A phenylalanine on one of the target's strands lay at the heart of this site, with tyrosines on one side and an arginine-rich stretch on the other. The target was a DNA mismatch repair protein from Microbacteriaceae, possibly a single domain of it, and the binder was an antibody Fv. All structures and changes in binding were computed, and none was checked by experiment.

Target sequence: MSRAGLALVRVHDDLWRVTRTDGEVLGYVERFEVVGGLRYRAKRYIARQGRFVAMGDFWGFESAVDCF

Starting Fv, numbered sequentially along each chain: VH: EVQLVESGGGLVQPGGSLRLSCAASGFTLGNYFIHWVRQAPGKGLEWVASIKSYYDITYYADSVKGRFTISADTSKNTAYLQMNSLRAEDTAVYYCARPSSDEPDNVFDYWGQGTLVTVSS VL: DIQMTQSPSSLSASVGDRVTITCRASQSISNYLAWYQQKPGKAPKLLIYSASTLQSGVPSRFSGSRSGTDFTLTISSLQPEDFATYYCQQFDSLPFTFGQGTKVEIK

Predicted complex (target, then binder):
């Protein structure tokens, strides 16, 4: 699934990789269960450091993707 | 209790192969970076490779790239380091290590006891 | 690759002394630096991460500080159990790199 300037790769049932159309990995969206339903966590990926930075937790998948 | 146990070290000839295992308990291995760090006898520490298997992410030091392969088997909660084309300079104690949490990912808080690899004619 | 230059390579000190070990990065690494203690025959133990944050369970006599690319590990009052080799490690950029180590010997 592609959005303006972004591509989404489903790595697992509960994990998506967010890339630019040129292939640069921007981060990940992870789905998880809480009391009240499913939430989505957006994490920016800093490739030079090999680390993740949490951007927020959201009820909507598209809201999590919008962090990128 | 978080625990890491390395195994598979031994004596091997140059050009040979060896597979190290890092068996994890007390946590789900695929959710964390697992690192291999080695220490040649009487020398300092050298980072070798890292994996975060749930994310399909791997990294290698230039000195081992193309010769070593890091992998994980989540059903066994175990990471592996396949070492091919071994050289004398690969002689070291090999540790596997894990960070305290997801963040910071790349400090080494939990360590195994280490397993010795000796590459000698 | 980021080189971590550690000094001194060794030192001798008495119980109760203030001990200072320095580590210099070859380029900016922000605060992405950790300190480890290693005793003979044992795996390293994390002491400090993010330049100055003390790891849980580590005695408060250990502290870390940063000035630009210069980082300092300080032991305010050396104890007999502090005989060990100390390593710094940067985690700002791959490949992760360590200093060469500082061996602390009790006089």
């Amino acid at each position: 699934m592609s959005r303006a300037g972004l591509a989404l790769v489903r790595v697992h049932d509960d994990l998506w990789r967010v890339t630019r159309t040129d292939g640069e990995v921007l981060g990940y969206v992870e789905r998880f269960e809480v009391v009240g339903g499913l939430r989505y966590r957006a994490k920016r990926y800093i490739a030079r450091q090999g680390r993740f930075v949490a951007m927020g937790d959201f009820w909507g998948f598209e809201s999590a993707v919008d962090c990128f | 209790e978080v625990q890491l146990v390395e195994s598979g070290g031994g004596l091997v000839q140059p050009g040979g192969s060896l597979r190290l295992s890092c068996a994890a308990s007390g946590f789900t291995l695929g959710n964390y970076f697992i690192h291999w760090v080695r220490q040649a006898p009487g020398k300092g520490l050298e980072w070798v490779a890292s994996i975060k298997s749930y994310y399909d992410i791997t990294y290698y030091a230039d000195s081992v790239k193309g010769r070593f392969t890091i992998s994980a088997d989540t059903s066994k909660n175990t990471a592996y380091l396949q070492m091919n084309s071994l050289r004398a300079e690969d002689t070291a104690v090999y540790y596997c290590a894990r960070p305290s949490s997801d963040e910071p990912d790349n400090v080494f808080d939990y360590w195994g006891q280490g397993t010795l690899v000796t590459v000698s004619s | 690759d980021i080189q971590m230059t550690q000094s001194p390579s060794s030192l001798s000190a008495s119980v109760g002394d203030r001990v200072t070990i320095t580590c210099r990065a070859s380029q900016s690494i922000s605060n992405y630096l950790a300190w480890y203690q290693q005793k003979p025959g044992k795996a390293p133990k994390l002491l400090i991460y993010s330049a100055s944050t003390l790891q849980s369970g580590v005695p408060s006599r250990f502290s870390g500080s940063r000035s630009g690319t210069d980082f300092t590990l300080t032991i305010s009052s050396l104890q007999p159990e502090d005989f060990a080799t100390y390593y710094c490690q940067q985690f700002d950029s791959l490949p992760f790199t360590f200093g060469q180590g500082t061996k602390v010997e009790i006089k």

That phenylalanine, target Phe52, initially met heavy-chain Phe33, Lys52, Tyr55 and Ile57. Heavy-chain Tyr54 lay against target His12 and Leu15, while the light chain faced target Arg48, Gln49 and Arg51.

Trial 1 combined heavy-chain D102Q with light-chain S93R, and predicted affinity was lower than at the start. Gln102 gave up the salt bridge that the CDR-H3 aspartate had made with target Lys43. Arg93 gained contact with target Gln49 but brought positive charge to an already basic patch, so either mutation could have been responsible.

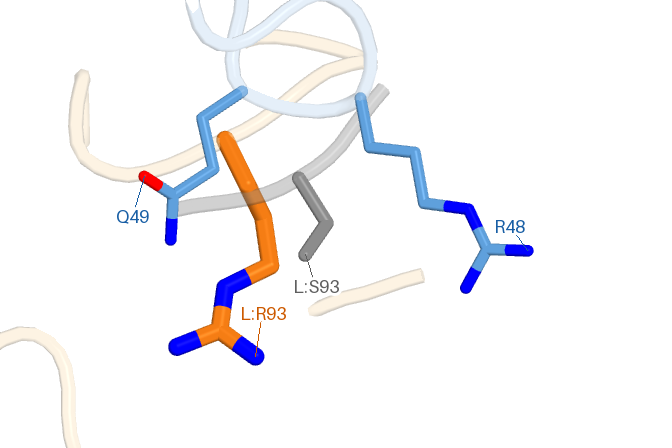
Light-chain S93R is shown near target Arg48 and Gln49, with the old side chain gray, the new one orange and target residues blue. These views use one predicted model apiece and draw its polar contacts as dashes; the text goes by what most predictions agree on, which may be fewer bonds.

In trial 2, light-chain Y32R and S93D increased predicted affinity, and this design became the incumbent. Asp93 formed a salt bridge with target Arg48, taking over from light-chain Asp92, which gained a backbone hydrogen bond to target Gln49. In CDR-L1, Arg32 lay against target Arg51 without the tyrosine's hydrogen bond. Arginines can stack despite their like charges, which may have made this tolerable.

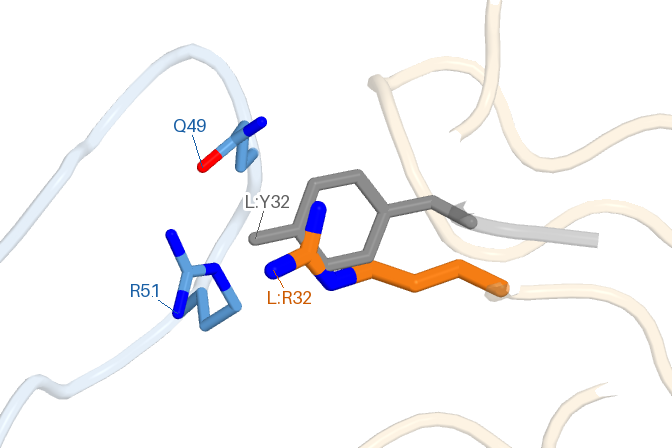
Light-chain Y32R is shown with target Gln49 and Arg51.

Trial 3 made heavy-chain Y54A and Y55F and light-chain R32Y and D93S, and ranked far worse. The model could not place this variant reliably. In the incumbent, the two CDR-H2 tyrosines had covered target His12, Leu15, Tyr28 and Phe52, and Tyr55 had hydrogen-bonded to target Lys43. Removing a ring and a hydroxyl there was plausibly costly, though both light-chain mutations were undone too.

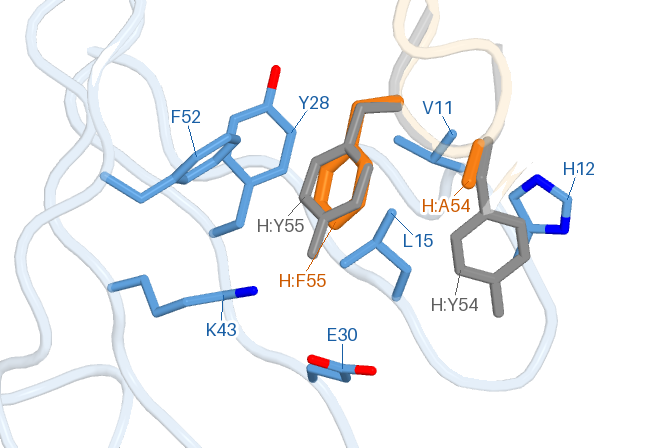
Heavy-chain Y54A and Y55F are laid onto the earlier pose, near target His12, Leu15, Tyr28 and Phe52.

Heavy-chain F33W and light-chain R32T, in trial 4, reduced predicted binding. The larger CDR-H1 ring reached target Gly50, but heavy-chain Tyr59 lost its own contact there, so one contact replaced another. The short Thr32 scarcely reached target Arg51.

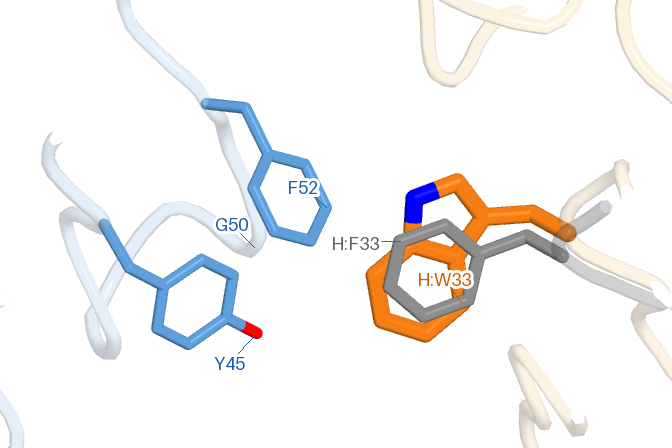
Heavy-chain F33W is shown with target Tyr45, Gly50 and Phe52.

With heavy-chain K52I, Y54H and Y55F plus light-chain R32Q, trial 5 had far lower predicted affinity. Ile52 drew away from target Phe52, His54 kept target His12 but lost Leu15, and Phe55 could not hydrogen-bond to target Lys43. Heavy-chain Ile57 also left target Tyr28. A new hydrogen bond from Gln32 to target Arg51 evidently did not compensate.

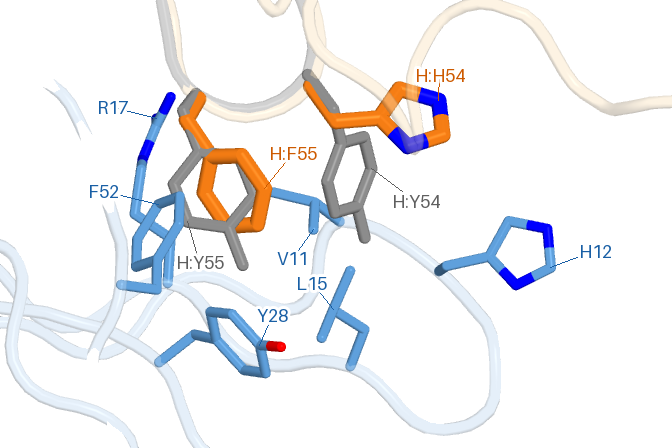
Heavy-chain Y54H and Y55F are shown near target His12, Leu15 and Arg17, with the old binder laid onto the new pose.

Trial 6 introduced heavy-chain K52W and Y55Q, leaving the Fv much less likely to bind, by the model. No dependable complex emerged. Both original residues had touched target Phe52, and glutamine probably could not replace the tyrosine's broad ring, while tryptophan may have crowded the site.

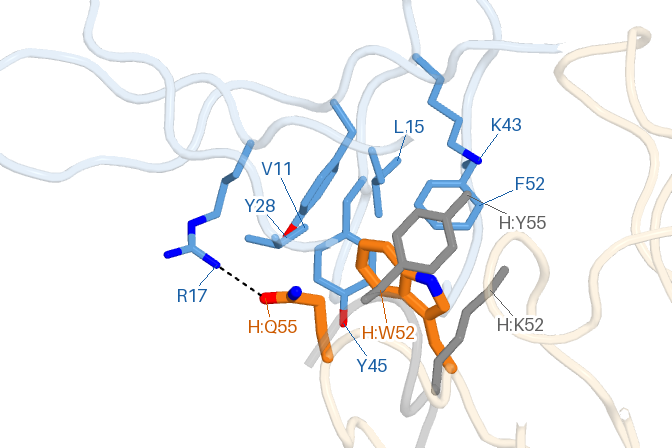
Heavy-chain K52W and Y55Q are shown with target Leu15, Tyr28, Lys43 and Phe52.

Pairing heavy-chain Y55F with light-chain R32Y in trial 7 sharply decreased predicted affinity. Phe55 kept the ring contacts and the backbone hydrogen bond to target Arg17, but lost the hydrogen bond to target Lys43. Tyr32 still rested against target Arg51. With so much preserved, the missing hydroxyl was a reasonable suspect, although its effect could not be separated from the loss of Arg32.

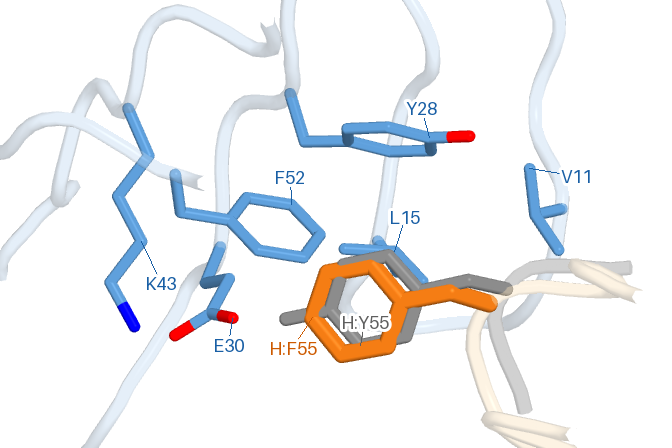
Heavy-chain Y55F is shown among target Leu15, Tyr28, Glu30, Lys43 and Phe52.

Trial 8 brought together heavy-chain Y55W, I57M and E103N and light-chain R32Y, and ranked much worse. Its binding geometry was too uncertain to interpret. Ile57 had sat against target Tyr28 and Tyr45, whereas Glu103 had been peripheral. Tryptophan kept position 55 aromatic, but its different shape and lack of a hydroxyl may have suited the site poorly.

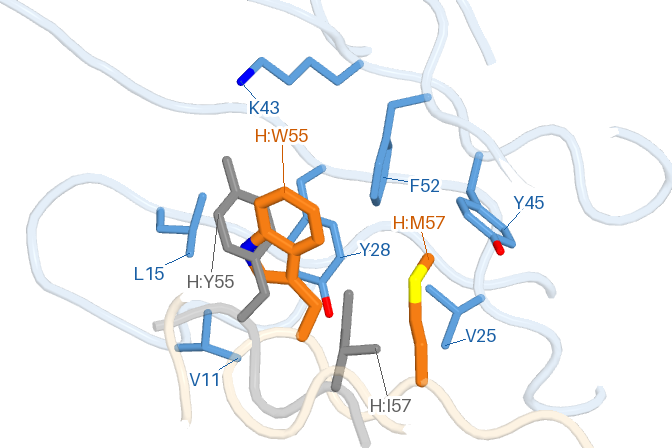
Heavy-chain Y55W and I57M are shown near target Tyr28, Lys43, Tyr45 and Phe52.

In trial 9, heavy-chain Y54V and Y55F greatly reduced predicted binding. Val54 touched target Val11 instead of His12 and Leu15, Phe55 again lacked the bond to target Lys43, and heavy-chain Ile57 lost target Tyr28. Contacts gained elsewhere did not make up the difference. With the light chain unchanged, the loss belonged to this pair of tyrosine replacements.

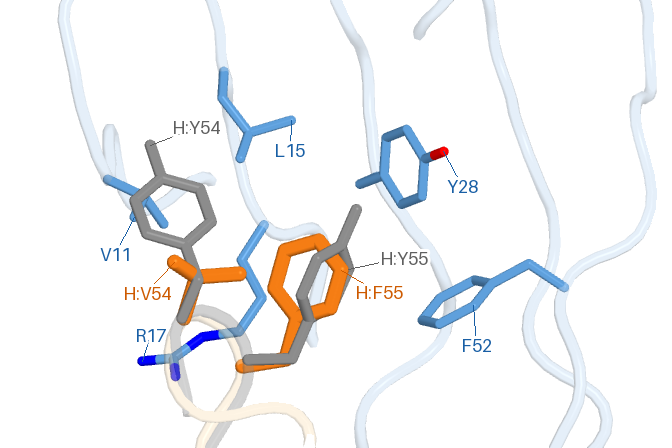
Heavy-chain Y54V and Y55F are shown near target Val11, Leu15 and Tyr28, with the old binder laid onto the new pose.

For trial 10, heavy-chain K52L, Y54I and Y59F joined light-chain D92H, and predicted affinity was far lower. Leu52 maintained contact with target Phe52, but Ile54 only skimmed target His12 and Leu15. Phe59 lost hydrogen bonds to target Tyr45 and the Ala47 backbone, and His92 lost those to target Gln49. The cost could not be assigned to one mutation.

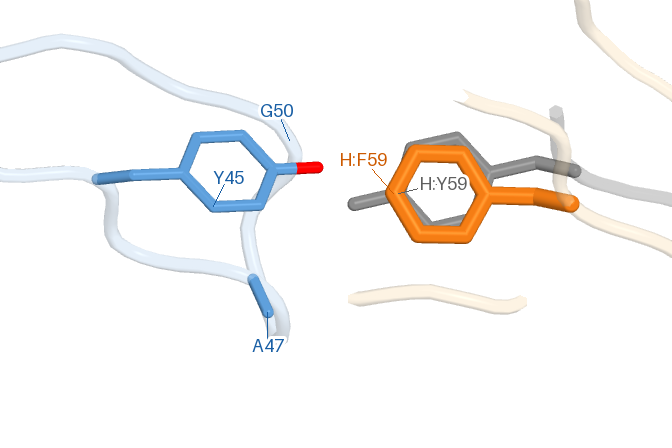
Heavy-chain Y59F is shown with target Tyr45, Ala47 and Gly50.

Trial 11, heavy-chain Y59F with light-chain R32N, ranked worse. Phe59 stayed against target Gly50 without the tyrosine's hydrogen bonds. Asn32 replaced the like-charge pairing with a hydrogen bond to target Arg51, but as with glutamine, that seemingly attractive exchange did not rescue the design.

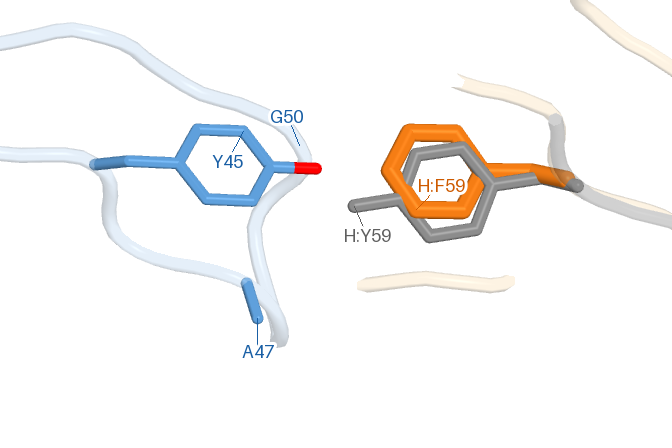
Heavy-chain Y59F is drawn beside target Tyr45, Ala47 and Gly50.

Trial 12 paired heavy-chain Y59L with light-chain D92Y; predicted binding improved, and the variant became the incumbent. Leu59 only brushed target Tyr45 and Gly50, so the hydrogen bonds of Tyr59 were dispensable here. Tyr92 retained just the backbone hydrogen bond to target Gln49. These local losses did not explain the gain. It may have arisen elsewhere, since heavy-chain Phe33 now met target Phe52 and heavy-chain Tyr55 added a hydrogen bond to target Glu30.

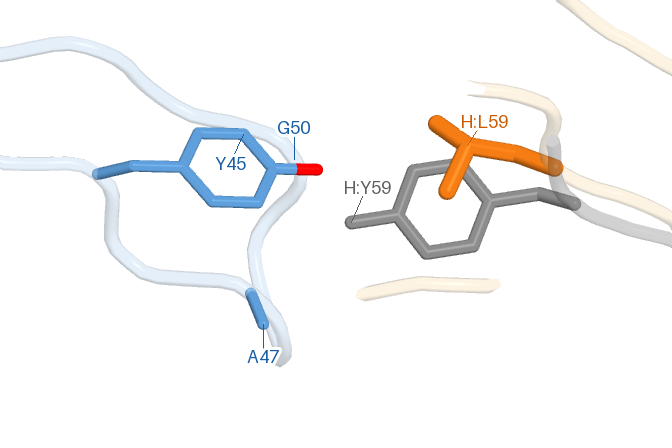
Heavy-chain Y59L is shown with target Tyr45, Ala47 and Gly50.

After heavy-chain D105T and light-chain D93Q in trial 13, predicted affinity decreased steeply. Gln93 touched target Arg48 without a salt bridge, while heavy-chain position 105 remained marginal. The whole Fv shifted, separating heavy-chain Phe33 from target Phe52 and light-chain Leu94 from the side of target Arg48. That movement may have mattered more than either local change.

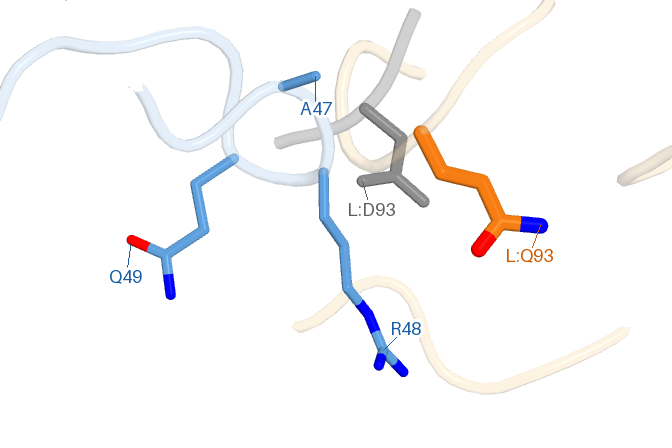
Light-chain D93Q is shown with target Ala47, Arg48 and Gln49.

Heavy-chain F33Y and Y54D made the trial 14 design far less likely to bind, by the model. No trustworthy placement was found. A small, charged aspartate was presumably a poor substitute for the ring against target His12 and Leu15, though the added hydroxyl near target Phe52 could also have contributed.

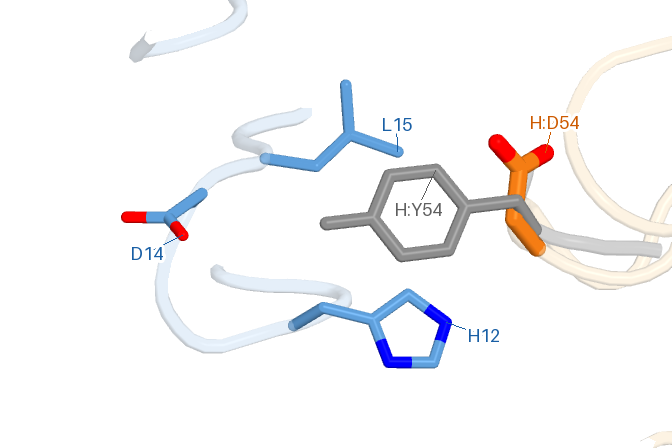
Heavy-chain Y54D is laid onto the earlier pose beside target His12, Asp14 and Leu15.

Trial 15 combined heavy-chain Y55G, I57V and N106I with light-chain R32S, and ranked far worse. Again the model could not settle on a complex. Glycine removed the entire Tyr55 side chain, and valine shortened its hydrophobic neighbor. Isoleucine also lacked the amide of Asn106, which had hydrogen-bonded to the target Gly50 backbone, and serine offered little reach toward target Arg51.

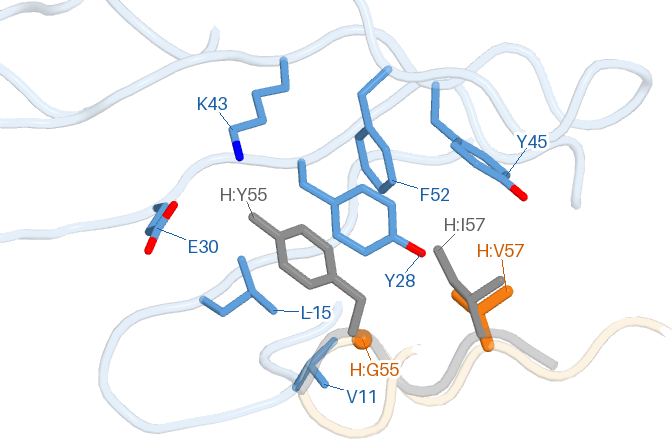
Heavy-chain Y55G and I57V are laid onto the earlier pose near target Tyr28, Glu30, Lys43, Tyr45 and Phe52.

In trial 16, heavy-chain K52A, L59H and E103T with light-chain D93S gave higher predicted affinity, and all were carried forward. Ala52 gave up contact with target Phe52 but removed a positive charge close to target Lys43. His59 restored a hydrogen bond to target Tyr45, and Thr103 made no lasting contact. Ser93 surrendered the salt bridge to target Arg48, showing that it was not essential. Relieved repulsion and the restored hydrogen bond were plausible contributors, but neither was tested alone.

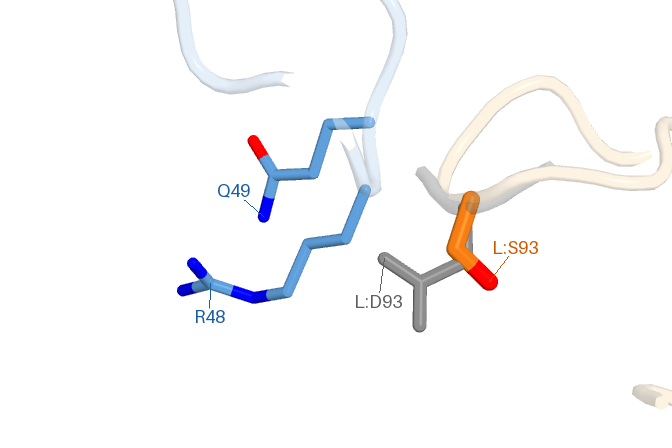
Light-chain D93S is shown with target Arg48 and Gln49.

This design was the best overall, ranking far better than the start, with a confidently modelled interface. It carried heavy-chain K52A, Y59H and E103T and light-chain Y32R and D92Y, with light-chain Ser93 restored.

Final Fv: VH: EVQLVESGGGLVQPGGSLRLSCAASGFTLGNYFIHWVRQAPGKGLEWVASIASYYDITHYADSVKGRFTISADTSKNTAYLQMNSLRAEDTAVYYCARPSSDTPDNVFDYWGQGTLVTVSS VL: DIQMTQSPSSLSASVGDRVTITCRASQSISNRLAWYQQKPGKAPKLLIYSASTLQSGVPSRFSGSRSGTDFTLTISSLQPEDFATYYCQQFYSLPFTFGQGTKVEIK

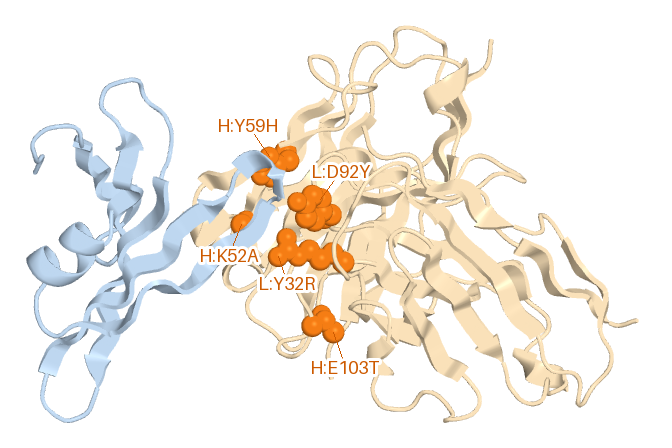
The final complex is shown with the target pale blue, the binder pale orange and side chains that differ from the start as orange spheres.

Above all, the predictions favored tyrosines at heavy-chain 54 and 55. The first covered target His12 and Leu15. The second combined ring contacts to target Leu15, Tyr28 and Phe52 with hydrogen bonds to Glu30 and Lys43. Every design that replaced either ranked far worse, though always with other mutations present. Heavy-chain Phe33 and Ile57 supplied hydrophobic surface against target Tyr45 and Phe52, while heavy-chain Asn106 and the light-chain Leu94 backbone engaged the target's main chain at Gly50 and Arg48.

Around that core, the model preferred a design with a small neutral residue at heavy-chain 52, a histidine able to hydrogen-bond at heavy-chain 59, a tyrosine at light-chain 92, and a long arginine at light-chain 32 against target Arg51. It argued against trimming the CDR-H2 rings, dropping the Tyr55 hydroxyl, or choosing residues for this basic surface by charge alone.